# Shaping an antibody against an XRE family regulator

A tryptophan on a helix is the landmark of this site on an XRE family transcriptional regulator from Lacticaseibacillus. The binder is an antibody Fv.

Target sequence: MIDAAPKMILLRGLQMDNYDKARKVLQSMALSKIAQETGISIGQIWHYRDRYEGIQKAPPAYVERIASLYRKKRV

Starting design: VH: EVQLVESGGGLVQPGGSLRLSCAASGYTFSLSAIHWVRQAPGKGLEWVARVEIGDGSTSYNQKFKGRFTLSVDNSKNTAYLQMNSLRAEDTAVYYCARVDIDWWGQGTLVTVSS VL: DIQMTQSPSSLSASVGDRVTITCRSSQSLQDSNGDSLLHWYQQKPGKAPKLLIYTASHLLSGVPSRFSGSGSGTDFTLTISSLQPEDFATYFCSQEYGLPYTFGQGTKVEIK

H: and L: mark the binder's heavy and light chains, and unprefixed residues, like that tryptophan, W46, are the target's. Numbering is sequential along each chain. All structures and binding changes are computed, with none confirmed by measurement.

## Design 1

Q: H:D100 pairs with R49, rests against A30 and L31, and hydrogen-bonds to the L31 backbone, while L:Y54 lies against W46. Which way does affinity move with H:D100V and L:Y54F?

A: Downward, by prediction, so the starting design stays. No reliable pose emerges. Valine cannot make aspartate's polar contacts, a plausible cause, though L:Y54F may contribute.

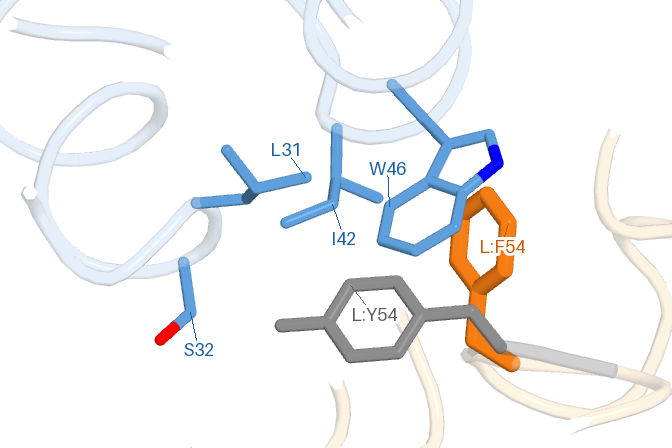
L:Y54F laid onto the earlier design's pose, with the old side chain gray, the new one orange, and target L31, S32, I42 and W46 blue. In every panel, a dashed line is a polar contact in that particular model; the text follows the consensus of the predictions, so the two can differ.

## Design 2

Q: H:A33 in CDR-H1 has no steady target contact, and L:L60 in CDR-L2 grazes D50. Do H:A33D and L:L60R improve complementarity?

A: Yes, predicted binding improves, and both carry forward. L:R60 forms a salt bridge with D50, while H:D33 only brushes S28 and A30. Elsewhere, H:E52 pairs with K33 and L:L59 gains a backbone hydrogen bond to R51, though H:S32 loses its bond to S28. Charge pairing probably helps, but neither substitution is isolated here.

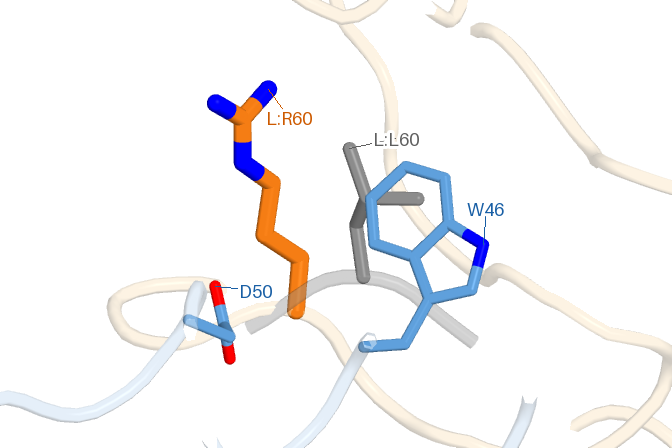
L:L60R beside target W46 and D50.

## Design 3

Q: H:T28 makes a backbone hydrogen bond to S28, H:D33 skims S28 and A30, and L:D35 meets I42 and bonds to the G43 backbone. Would H:T28P, H:D33I and L:D35I be worth keeping?

A: No, predicted binding declines sharply, and design 2 remains the best design so far. The pose is uncertain. Proline lacks a backbone NH and isoleucine a polar side chain, so lost hydrogen bonds may be responsible.

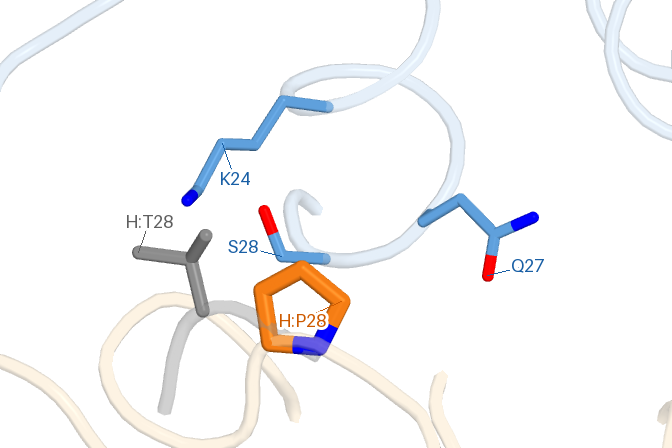
H:T28P near target K24, Q27 and S28.

## Design 4

Q: H:D33 lightly touches S28 and A30, H:G54 grazes V75, and H:D102 contacts W46 and pairs with R49. H:D33Y, H:G54R and H:D102Q: good idea or bad idea for binding?

A: Bad idea; modelled binding drops steeply, and all are discarded. No dependable pose shows why. Neutral glutamine would give up the R49 salt bridge, and the other, bulkier replacements might crowd the interface.

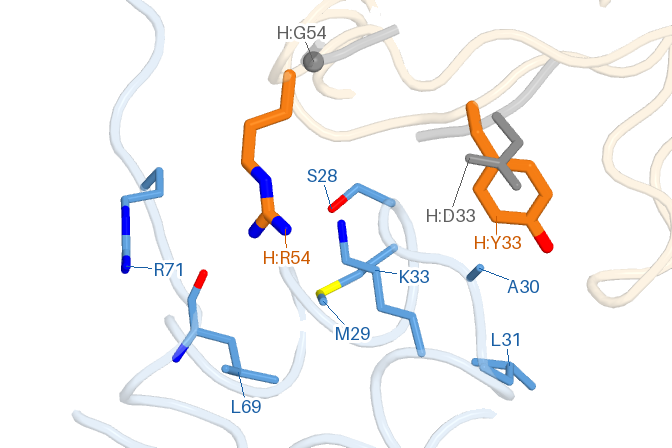
H:G54R and H:D33Y with target residues including S28, A30, K33 and R71.

## Design 5

Q: H:G54 in CDR-H2 just reaches V75, while H:D102 in CDR-H3 engages W46 and R49. Where does affinity go with H:G54L and H:D102S?

A: Far downward in the prediction, so neither stays. The placement is unresolved. Losing the acid facing R49 is again a suspect, but H:G54 again changes alongside it.

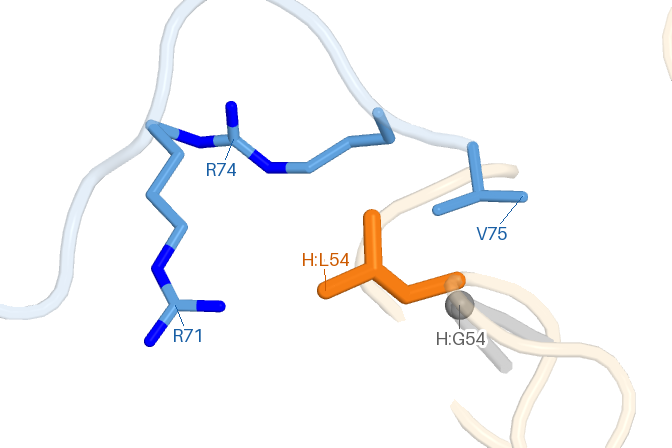
H:G54L laid onto the earlier design's pose, near target R71, R74 and V75.

## Design 6

Q: Framework residue L:Y54 leans on W46 and D50, and L:R60 pairs with D50. Do L:Y54I and L:R60T improve the fit?

A: No, computed binding worsens, and design 2 stands. L:I54 still contacts W46, which L:T60 only brushes. H:L31 gains Y70 and L:T55 gains I42, but other light-chain contacts with I42, G43 and W46 disappear. The missing D50 salt bridge is a likely contributor.

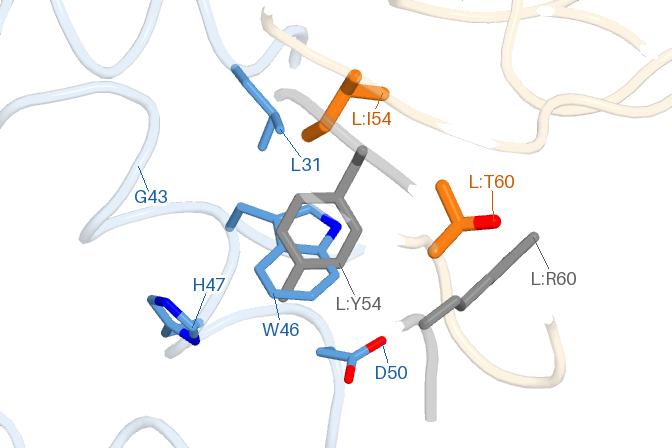
L:Y54I and L:R60T with target L31, G43, W46, H47 and D50.

## Design 7

Q: H:Y27 and H:L31 both sit against S28, and H:G54 skims V75. If adopted, would H:Y27N, H:L31G and H:G54N earn their place?

A: No, expected binding falls greatly, and they are dropped. There is no trustworthy pose. Shrinking the CDR-H1 side chains may strip away packing around S28, although H:G54N could also matter.

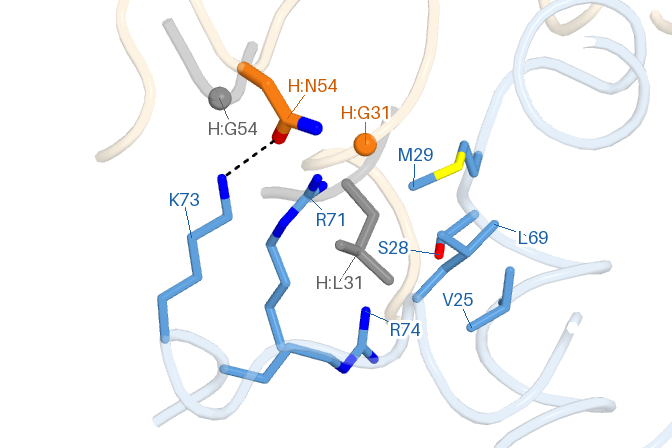
H:L31G and H:G54N with target residues including V25, S28, M29 and R71.

## Design 8

Q: H:S30 has no steady contact, L:D35 meets I42 and the G43 backbone, and L:S61 makes a backbone hydrogen bond to D50. H:S30G, L:D35T and L:S61Y: good idea or bad?

A: Bad idea; predicted binding drops, so none is kept. H:G30 still lacks a steady partner, and L:T35 keeps I42 but loses the G43 bond. L:Y61 retains its bond and adds packing against D50 and R51, while backbone bonds from H:T28 to S28 and L:L59 to R51 vanish. The lost bonds may outweigh the added packing.

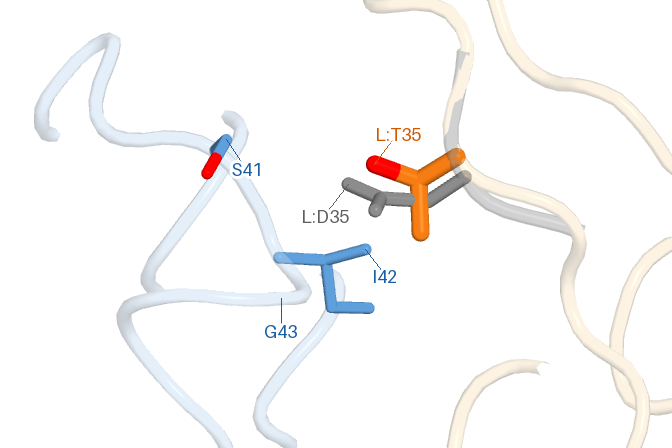
L:D35T beside target S41, I42 and G43.

## Design 9

Q: H:T28 and L:S61 make backbone hydrogen bonds to S28 and D50, respectively, and L:D35 contacts I42 and G43. Which direction does affinity take with H:T28R, L:D35G and L:S61T?

A: Steeply downward, as computed, leaving design 2 in place. The new contacts cannot be assigned reliably. Glycine removes the CDR-L1 side chain facing I42 and G43, but its share of the loss is unknown.

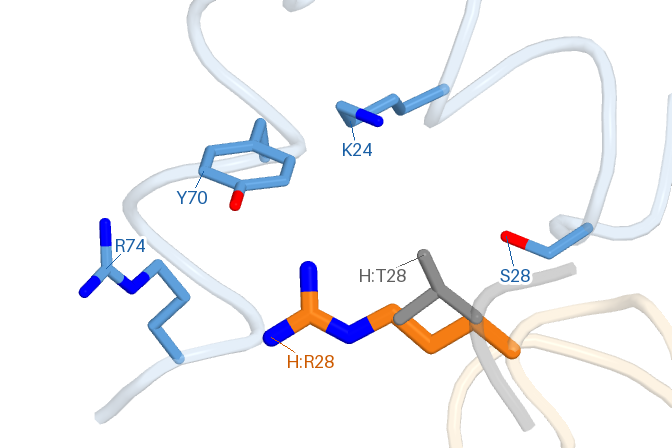
H:T28R with target K24, S28, Y70 and R74.

## Design 10

Q: H:G54 makes only glancing contact with V75. Does H:G54I alone improve complementarity?

A: No, modelled binding worsens, so glycine stays. H:I54 reaches R71, H:L31 gains Y70, and L:Y54 gains L31 and I42. However, CDR-L1 loses contacts with S41, I42 and G43. A side chain here may shift how the whole antibody sits, which would also fit the designs carrying arginine, leucine or asparagine at this position.

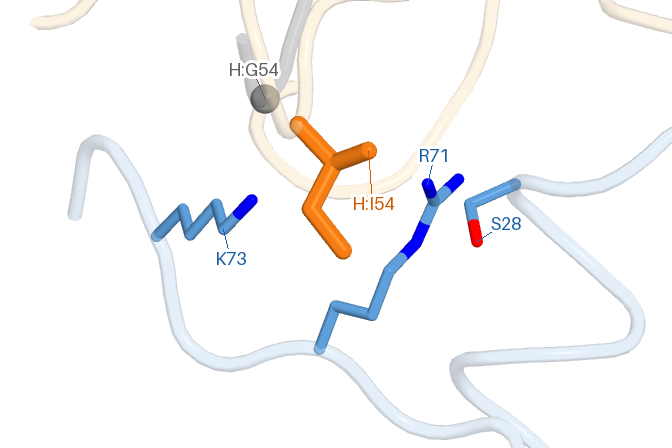
H:G54I near target S28, R71 and K73, with the old binder laid onto the new pose.

## Design 11

Q: H:D100 in CDR-H3 nestles against A30, L31 and W46, bonds to the L31 backbone and pairs with R49. Would H:D100A be worth keeping?

A: No, predicted binding declines severely, and aspartate is retained. No convincing pose remains. Alanine, like valine earlier, offers neither charge nor side-chain hydrogen bonding, suggesting that these polar interactions help anchor the loop.

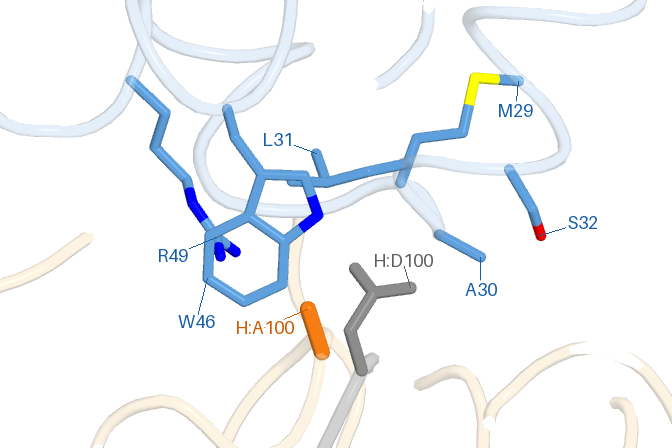
H:D100A with target M29, A30, L31, S32, W46 and R49.

## Design 12

Q: L:R60 forms a salt bridge with D50. So, L:R60V: good idea or bad idea for binding?

A: Bad idea; expected affinity drops, and arginine stays. L:V60 settles against W46 as nearby packing reshuffles, with L:H58 gaining that tryptophan and L:H39 and L:T55 losing it. Arginine's reach and charge seem useful here, consistent with the designs bearing leucine or threonine.

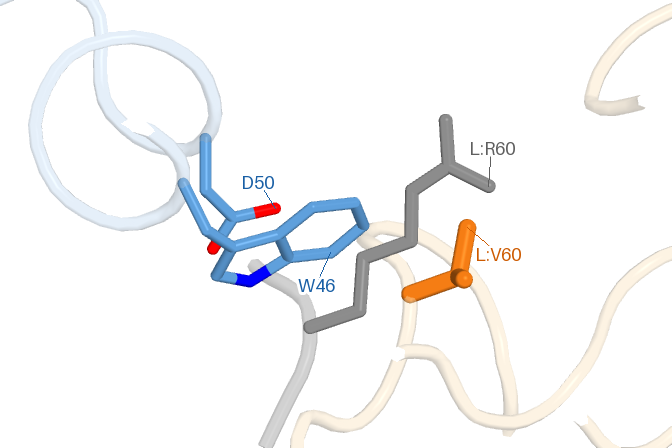
L:R60V beside target W46 and D50.

## Design 13

Q: H:R98 hydrogen-bonds to the Q27 backbone and sits near the similarly charged R49, while L:L37 touches I42. Which way does affinity move with H:R98E and L:L37V?

A: Far downward, by prediction, and design 2 holds. The pose is too uncertain to interpret. Glutamate might seem a better neighbor for R49, but losing the Q27 bond, adding acid near H:D100 and H:D102, or shortening L:L37 could cost more.

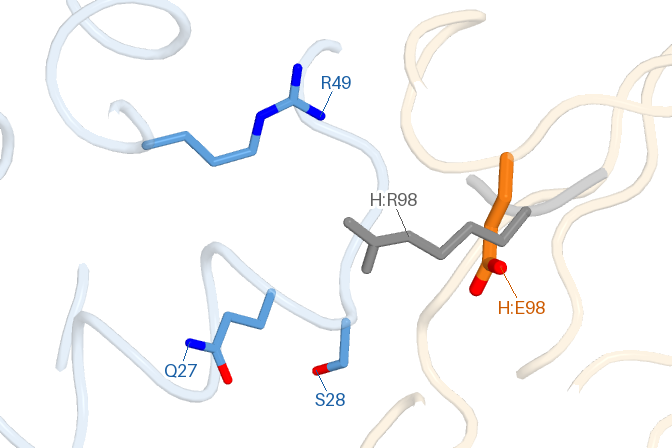
H:R98E with target Q27, S28 and R49.

## Design 14

Q: H:T28 makes a backbone bond to S28, H:L31 rests on that same serine, and L:H58 has no steady contact. Do H:T28I, H:L31F and L:H58R improve complementarity?

A: Yes, computed binding improves, making this the best design so far. H:I28 keeps the backbone bond and adds K24, while H:F31 spreads across S28, M29, Y70, R71 and K73. L:R58 bonds to the G43 backbone and lies against G43 and W46, as neighboring light-chain contacts rearrange. Broader packing probably helps, though no single substitution can take the credit.

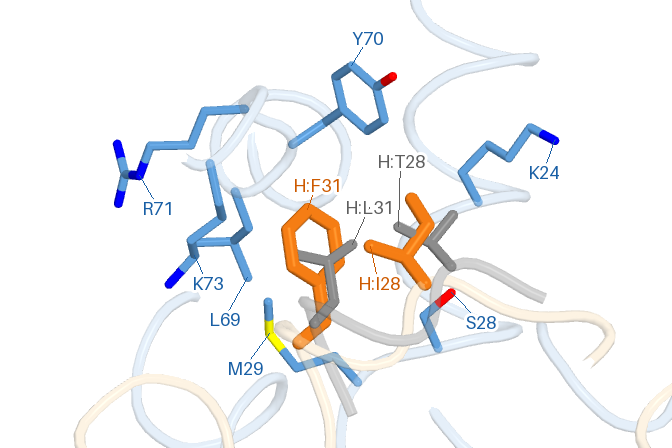
H:L31F and H:T28I with target residues including K24, S28, M29, Y70 and R71.

## Design 15

Q: H:V99 in CDR-H3 sits against M29. If H:V99N were adopted, would it be worth keeping?

A: Yes, predicted binding improves over design 14, and it is kept. H:N99 contacts M29 and A30 and hydrogen-bonds to the S28 backbone. Elsewhere, H:F31 trades K73 for V25, L:T55 gains I42, L:L51 leaves W46, and L:R58 loses its G43 bond. The amide likely helps by satisfying a backbone polar group while preserving local packing.

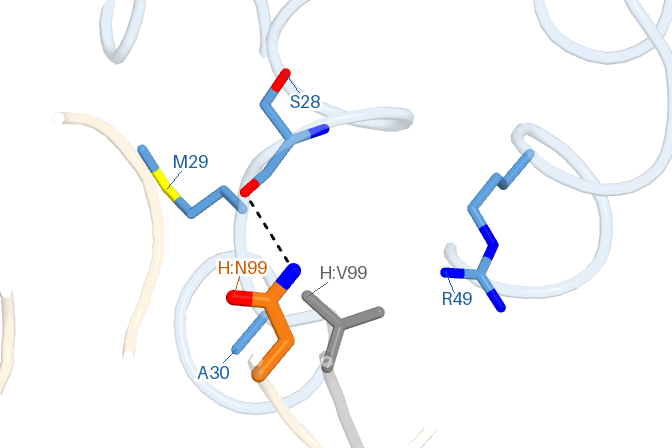
H:V99N with target S28, M29, A30 and R49.

## What this target wants

Design 15 is the overall best, with a confidently modelled interface and far better predicted binding than the start. It carries H:T28I, H:L31F, H:A33D, H:V99N, L:H58R and L:L60R.

Final design: VH: EVQLVESGGGLVQPGGSLRLSCAASGYIFSFSDIHWVRQAPGKGLEWVARVEIGDGSTSYNQKFKGRFTLSVDNSKNTAYLQMNSLRAEDTAVYYCARNDIDWWGQGTLVTVSS VL: DIQMTQSPSSLSASVGDRVTITCRSSQSLQDSNGDSLLHWYQQKPGKAPKLLIYTASRLRSGVPSRFSGSGSGTDFTLTISSLQPEDFATYFCSQEYGLPYTFGQGTKVEIK

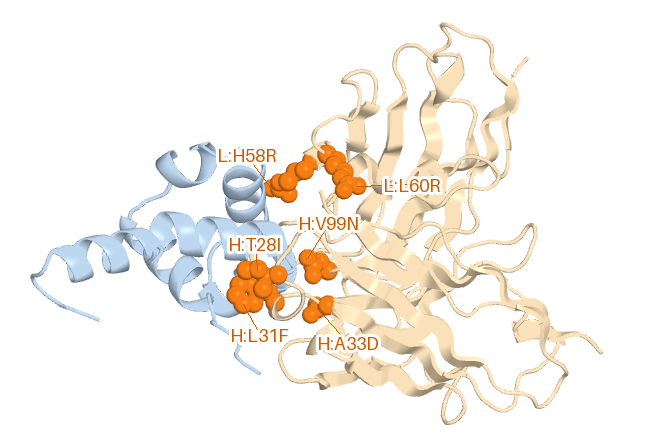
The whole final complex, with the target pale blue, the binder pale orange, and side chains that differ from the start as orange spheres.

The predictions favor a polar CDR-H3 that hydrogen-bonds along the target backbone between Q27 and S32. Single substitutions support asparagine at H:99 and aspartate at H:100, which in the final model bonds to L31 and S32 rather than pairing with R49. Evidence for H:R98 at Q27 and H:D102 at R49 comes only from combined changes.

Around that core, the favored design has hydrophobic H:I28 against K24, aromatic H:F31 against V25, M29 and Y70, and acidic H:D33 and H:E52 paired with K33. On the light chain, L:D35 bonds to the G43 backbone, while L:Y54, L:R58 and L:R60 surround W46. Arginine fares best among the residues tried at L:60, although its D50 salt bridge is absent from the final model.

The predictions disfavor small nonpolar residues at H:100, short side chains at L:60, bulk in place of H:G54 and, more tentatively, extra packing bought at the cost of the L:D35 hydrogen bond.